Researcher: What is the starting design, and how does it sit on its target, a VOC family protein from Staphylococcaceae?

The target sequence is MKVTNLRLLTNNYQTMFHFYNDKLKLECMYGDLDSNYADFKFGDIYLSLFNKKAMMSVLNFKENDEFKNFQQAIIIKVDDLHATYDYVSKITNIITKPTERIEWGINCFHIVDPDENILEFYTDI

The starting nanobody is QLQLVESGGGLVQAGGSMRLSCAASRNTYGSVVGWHRQAPGKQRELVAKIIADFPSYADSVKGRFTISRDNTKNTVYLQMNSLKVEDTAVYYCAAYNLLSRRTYWGQGTQVTVSS

Predicted starting complex, target first:
Amino acid sequence: MKVTNLRLLTNNYQTMFHFYNDKLKLECMYGDLDSNYADFKFGDIYLSLFNKKAMMSVLNFKENDEFKNFQQAIIIKVDDLHATYDYVSKITNIITKPTERIEWGINCFHIVDPDENILEFYTDI
Amino acid sequence: QLQLVESGGGLVQAGGSMRLSCAASRNTYGSVVGWHRQAPGKQRELVAKIIADFPSYADSVKGRFTISRDNTKNTVYLQMNSLKVEDTAVYYCAAYNLLSRRTYWGQGTQVTVSS
Repeated sequence: MKVTNLRLLTNNYQTMFHFYNDKLKLECMYGDLDSNYADFKFGDIYLSLFNKKAMMSVLNFKENDEFKNFQQAIIIKVDDLHATYDYVSKITNIITKPTERIEWGINCFHIVDPDENILEFYTDI
Repeated sequence: QLQLVESGGGLVQAGGSMRLSCAASRNTYGSVVGWHRQAPGKQRELVAKIIADFPSYADSVKGRFTISRDNTKNTVYLQMNSLKVEDTAVYYCAAYNLLSRRTYWGQGTQVTVSS
């Protein structure tokens, strides 16, 4: 398995974009101050900023007080999504079941770890 | 291959309204979908963009243009009101895939605002 993105979830997208783009001067591969999503090159992975409410809506997460605390998602490419799902579903609760995201060209599912970090496991379709 | 097809352009009088459509061959709800425009002799500029249901606008069109979507039709709209001659341009739809990091472009639709 391989981490491809560290996705930071924010209610303060513009401030976060300013910090990484203008203060830390990371190489912005996509996005701008108003895009609600950005990709910065970060070694062999991407550091991504995503408006928290937008991501929750895209992934069909229910809005509640628990989602106020989500700060990041770790995006992990796997070779065999069904084998990964079969193992993970036995050890923790699944937040989303394997779902084809055709617009992204992937199949993915989601869990949270014990400290409420989101893990997205995906494979290419 | 994501395909984007713009429609709804044409000739309109200043002060009028027009709605552009960007029909996608696949769902774009999780992509950043945007409208850009290019006037003769000028660089292409961003007009509006949307991801999920969170839009943003260039200052030059705030209060006049509205981006929206109908996911049952895989279509993103640009409602353009209070049109000015300066809004005359070819309007392009674009979608950015968050995972592949590719941008897909439509072929454009002409909007001409006459006085």

Modeller: All the structures and binding effects here are computed, and none is measured. Numbering runs sequentially along each chain, not by an antibody scheme.

In the binder's CDR1, R26 rests on target I102, Y29 on S57 and V58, and V32 on Y30, while the G30 backbone hydrogen-bonds to W104. In CDR2, K49 forms a salt bridge with target D32, I51 meets F50, and F54 lies against the helical K53 and A54. In CDR3, Y96, L98 and L99 cover a largely aromatic surface of target Y30, Y37, F50, W104, I106 and Y122, and R101 pairs with target D39.

Researcher: What does Y96→V in CDR3 do?

Modeller: It is predicted to impair binding. Tyrosine lies against target Y30 and Y37 and hydrogen-bonds to D39, whereas valine reaches only Y30. Binder L98 and L99 also lose some packing, so the ring may support its neighbours. The start remains the running best.

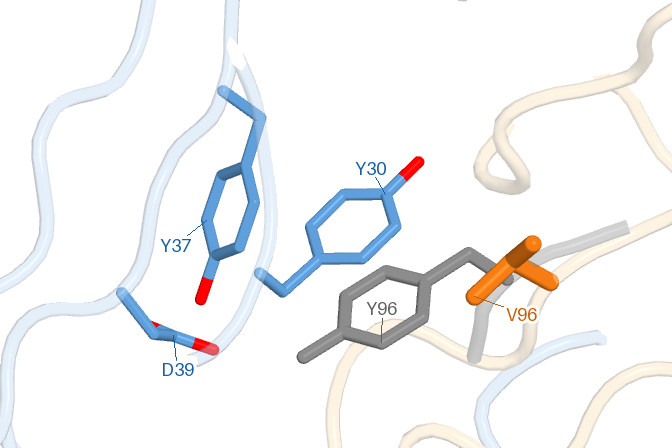
Y96→V beside target Y30, Y37 and D39, with the old side chain gray, the new one orange and target residues blue. Throughout, dashed lines are the polar contacts of just the one model drawn; the discussion ignores those that don't recur across predictions.

Researcher: And L99→M with R101→D, in the same loop?

Modeller: The pair is predicted to impair binding severely. L99 sits on target W104, I106 and Y122, and R101 engages N5, D39 and Y46, but the variant has no reliable placement. An aspartate facing target D39 could be repelled, though the two swaps can't be separated.

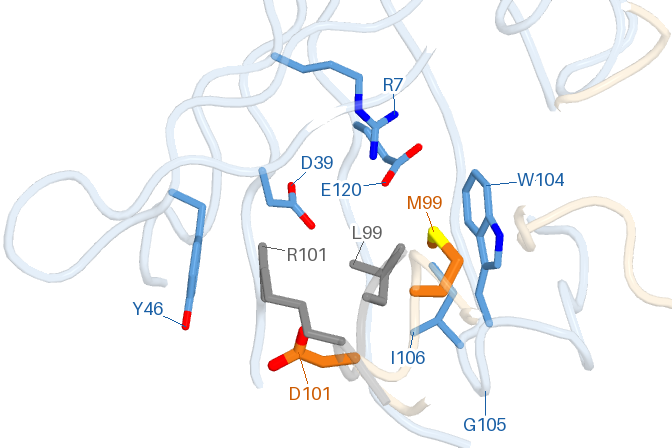
L99→M and R101→D overlaid on the earlier pose, with target R7, D39, Y46, W104, I106 and E120.

Researcher: What about R26→W and Y29→Q in CDR1?

Modeller: Together they are predicted to impair binding. Position 26 shifts from target I102 to E103. Glutamine keeps the contact with target V58 and hydrogen-bonds to the S57 backbone. Losing a ring against that helix may matter, but so may losing the arginine.

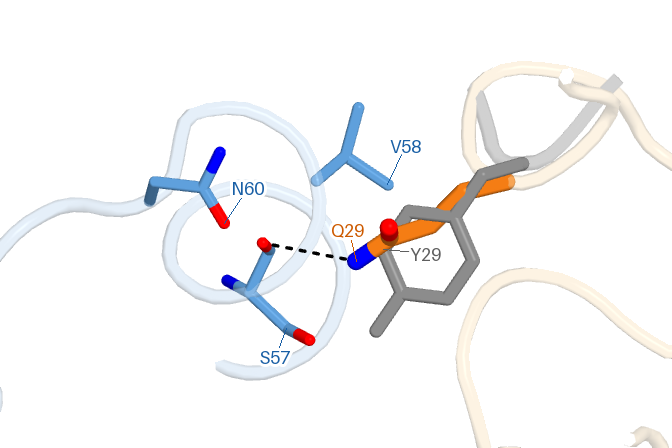
Y29→Q with target S57, V58 and N60.

Researcher: How does N27→Y, also in CDR1, fare?

Modeller: Predicted binding is essentially unchanged. Asparagine only grazes target E103, while tyrosine lies against it, and the backbones of binder Y29 and G30 gain hydrogen bonds to it. The added contacts bring no evident benefit, so the start stays.

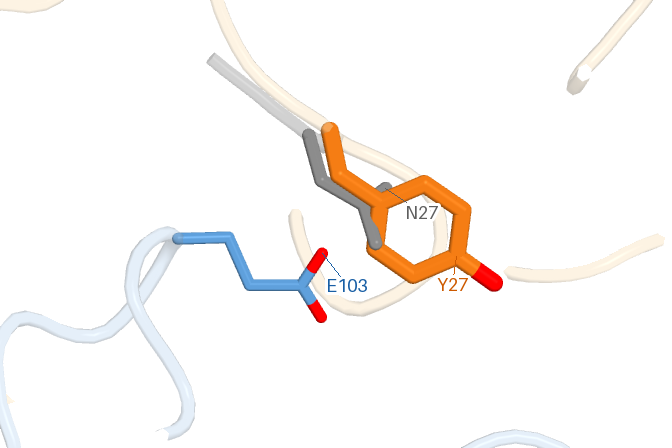
N27→Y beside target E103.

Researcher: And S31→L, further along that loop?

Modeller: This swap is predicted to improve binding. Serine hardly reaches target E103 and W104, but leucine settles against E103, plausibly covering the nonpolar part of its side chain. Elsewhere, binder V32 gains target Y37, S56 gains S35 and the F54 backbone bonds to N36, although binder A52 leaves target A54. L31 joins the running best.

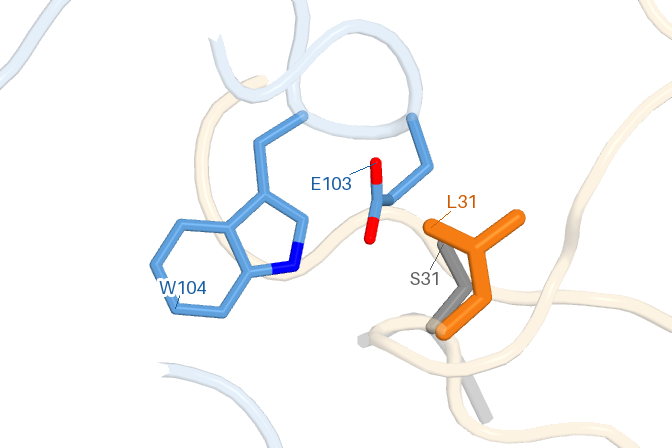
S31→L with target E103 and W104.

Researcher: What happens with F54→E in CDR2?

Modeller: It is predicted to impair binding greatly, and no dependable pose emerges. The phenylalanine ring lies on target K53 and A54. Glutamate might seem a partner for that lysine, but the site appears to prefer a broad nonpolar face.

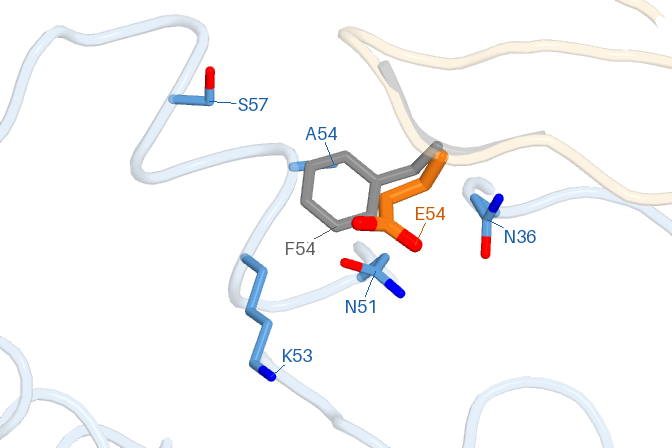
F54→E overlaid on the earlier pose, with target N36, N51, K53, A54 and S57.

Researcher: Suppose V32→T in CDR1 comes with L98→I in CDR3.

Modeller: That is predicted to impair binding sharply. V32 touches target Y30 and Y37, and L98 fits among Y37, F50 and W104. The variant can't be placed with confidence. Added polarity or altered branching could disturb this aromatic patch, and the round doesn't tell us which.

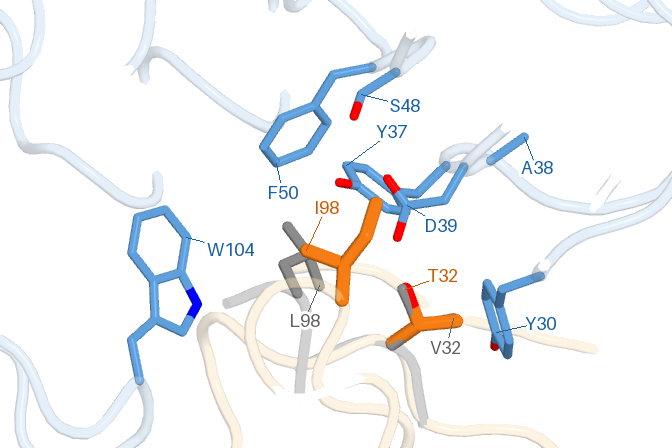
V32→T and L98→I overlaid on the earlier pose, with target Y30, Y37, D39, F50 and W104.

Researcher: What does V32→D do by itself?

Modeller: It leaves predicted binding about level. Aspartate stays against target Y30 and adds a hydrogen bond to it, but gives up Y37, and binder K49 loses its salt bridge to target D32. The gain and losses may cancel. The running best keeps valine.

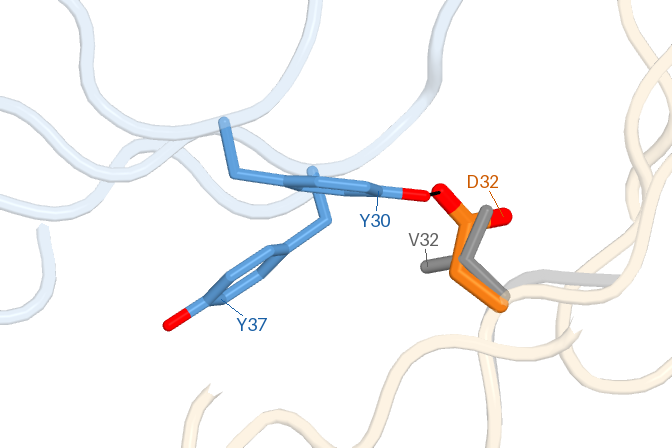
V32→D with target Y30 and Y37.

Researcher: And P55→N in CDR2?

Modeller: Binding is predicted to be heavily impaired, with no trustworthy pose. Proline's contact is a backbone hydrogen bond to target N36, which asparagine could also make, so contacts don't explain this. Proline's rigidity may hold the loop in shape.

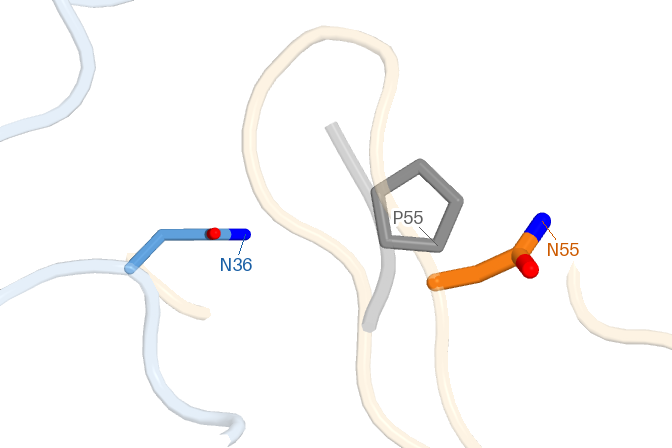
P55→N beside target N36.

Researcher: What if V32→D is paired with A58→Y in CDR2?

Modeller: The combination is predicted to improve binding, and both swaps enter the running best. Alanine only brushes target D34, whereas tyrosine lies along the target loop at D32 and D34 and hydrogen-bonds to that D32. Binder D59 also no longer sits close to the like-charged target D34. As before, the binder's new aspartate bonds to target Y30, and binder K49 loses its salt bridge. Since V32→D alone is neutral, the tyrosine probably supplies the gain.

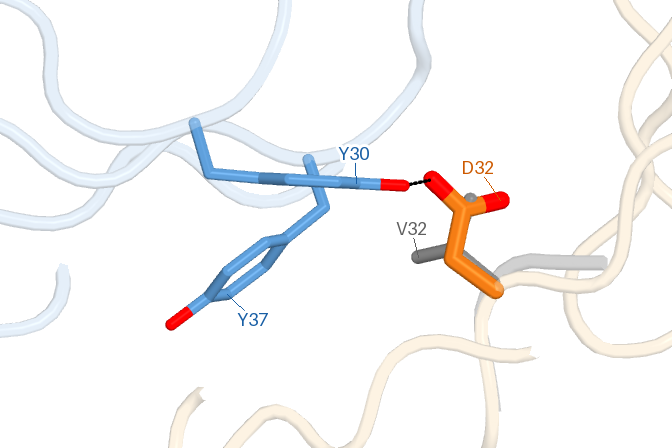
V32→D, one swap of the pair, with target Y30 and Y37.

Researcher: How about R101→L in CDR3?

Modeller: It is predicted to impair binding drastically. In the running best, arginine rests on target Y46 and hydrogen-bonds to it. With leucine, the complex has no convincing arrangement. A shorter, nonpolar side chain can't make that bond or complement the nearby target D39, which may explain the loss.

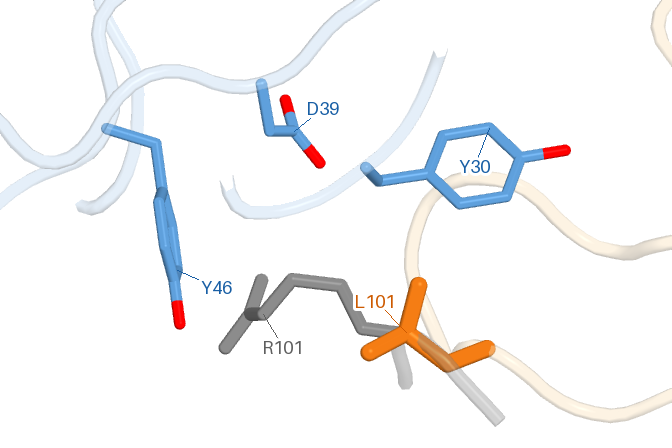
R101→L with target Y30, D39 and Y46.

Researcher: And I51→Y in CDR2?

Modeller: This one is predicted to impair binding. Isoleucine touches target N36 and F50, while tyrosine spreads over Y37, F50, A54 and V58. Despite some gains elsewhere, binder K49 and Y96 lose their hydrogen bonds to target Y30 and D39 respectively, and binder L99 leaves target Y122. The larger ring may nudge the interface out of register.

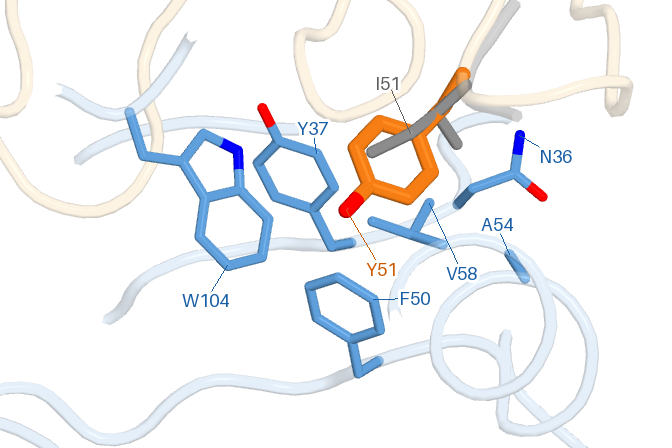
I51→Y with target N36, Y37, F50, A54, V58 and W104.

Researcher: What comes of F54→W?

Modeller: No appreciable change in binding is predicted. Tryptophan keeps the backbone bond to target N36 and the packing against K53 and A54, and also reaches S57. Either aromatic ring seems to serve, and phenylalanine stays.

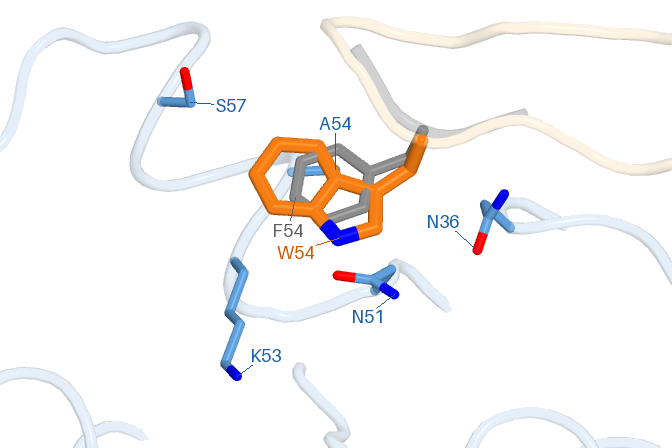
F54→W with target N36, N51, K53, A54 and S57.

Researcher: And F54→R?

Modeller: Arginine is predicted to impair binding severely, leaving the pose uncertain. It removes the ring from target K53 and A54 and would bring positive charge near that lysine. With both charges faring badly and tryptophan tolerated, aromatic packing is the likely requirement.

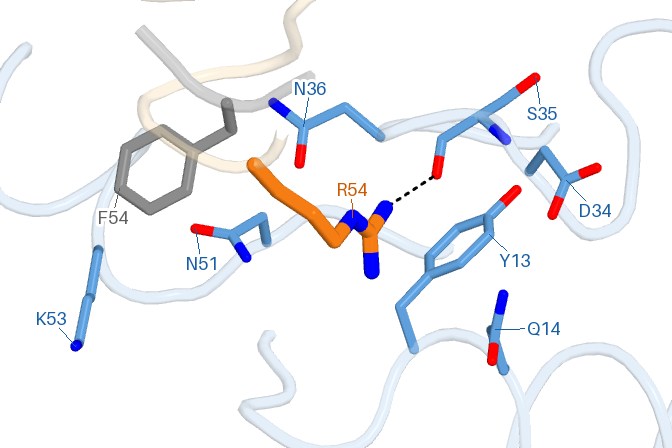
F54→R with target Y13, Q14, D34, S35, N36, N51 and K53.

Researcher: What about N27→H together with R101→N?

Modeller: They are predicted to impair binding greatly, and the variant finds no reliable seat. N27 scarcely meets target E103, while R101 bonds to target Y46. The earlier single swaps at these positions point to the lost arginine, though this round doesn't isolate it.

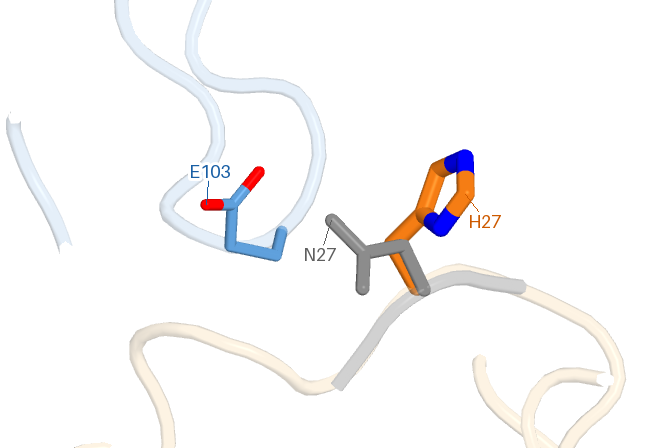
N27→H overlaid on the earlier pose, beside target E103.

Researcher: How does L99→Y in CDR3 fare?

Modeller: It is predicted to improve binding. Leucine touches target W104 and Y122. Tyrosine keeps both, adds I106 and E120, and hydrogen-bonds to R7 and E120. A ring tipped with a hydroxyl seems suited to a site that mixes aromatic and charged residues. Y99 is carried forward.

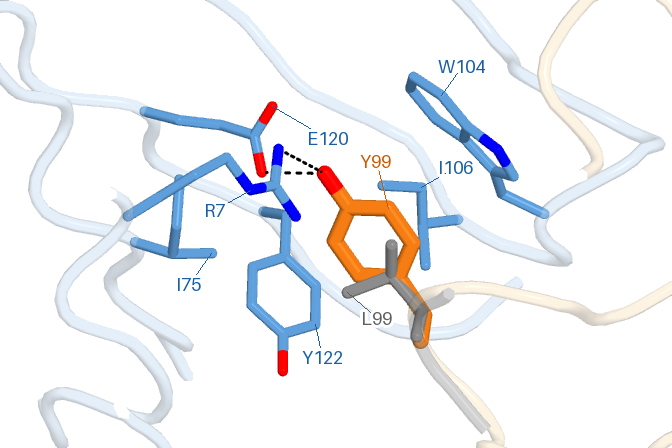
L99→Y with target R7, I75, W104, I106, E120 and Y122.

Researcher: And N27→D in CDR1?

Modeller: Predicted binding holds about steady. A marginal contact becomes a like-charge approach to target E103, and binder R26 and K49 lose their packing on target I102 and S35. The contacts don't explain why this costs so little. Asparagine stays.

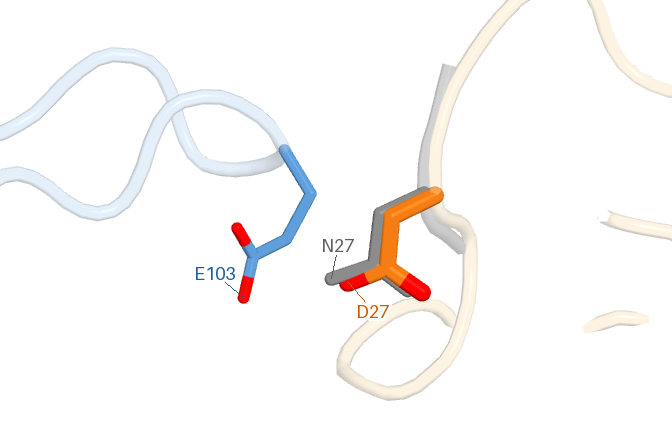
N27→D beside target E103.

Researcher: What do L98→I and Y99→G do together in CDR3?

Modeller: They are predicted to impair binding by a wide margin, so neither is kept. Isoleucine retains target Y37 and F50 and adds W104. Glycine loses all of tyrosine's contacts except a faint touch on W104, and binder N97 loses its bond to that residue's backbone. The emptied site is a plausible cause, but L98→I is never tested alone and may contribute.

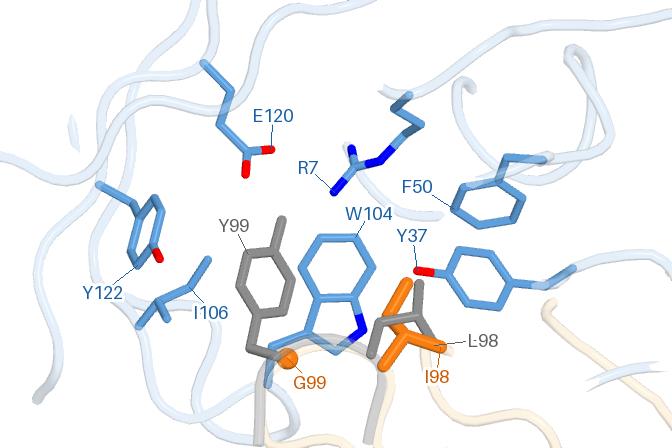
L98→I and Y99→G with target R7, Y37, F50, W104, I106, E120 and Y122.

Researcher: Which design ranks best overall?

Modeller: The one carrying S31→L, V32→D, A58→Y and L99→Y. Its predicted binding is far better than the start's, and its interface is modelled with confidence.

Its sequence is QLQLVESGGGLVQAGGSMRLSCAASRNTYGLDVGWHRQAPGKQRELVAKIIADFPSYYDSVKGRFTISRDNTKNTVYLQMNSLKVEDTAVYYCAAYNLYSRRTYWGQGTQVTVSS

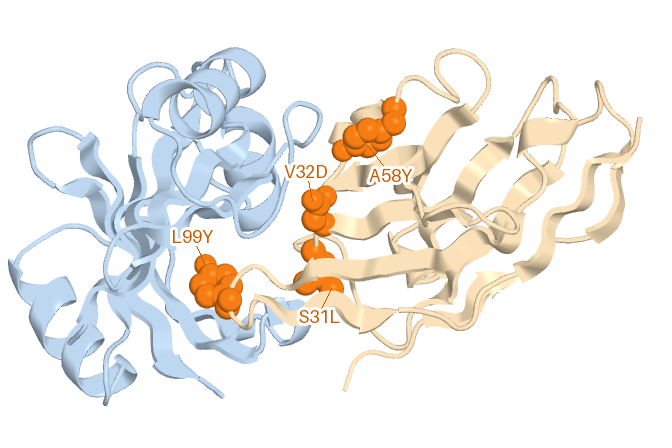
The whole final complex, with the target pale blue, the binder pale orange and the side chains that differ from the start as orange spheres.

Researcher: So what does this target want from a binder?

Modeller: The predictions favor aromatic packing combined with well-placed hydrogen bonds. In the binder's CDR3, that means tyrosine at 96 reaching target D39, tyrosine at 99 reaching target R7 and E120, and arginine at 101 beside target D39 and Y46. Leucine at 98 is the safer choice, although that evidence comes only from paired swaps.

In CDR2, they favor isoleucine over the bulkier tyrosine at 51, an aromatic ring at 54 against the target helix, proline at 55, and tyrosine at 58 along the target's acidic loop. In CDR1, they favor leucine at 31 against target E103, while 32 accepts valine or aspartate and 27 is tolerant.

They disfavor charge at binder position 54, shrinking the CDR3 tyrosines, and replacing binder P55 or R101. Extra contacts alone don't ensure better predicted binding, especially when a larger side chain costs hydrogen bonds elsewhere.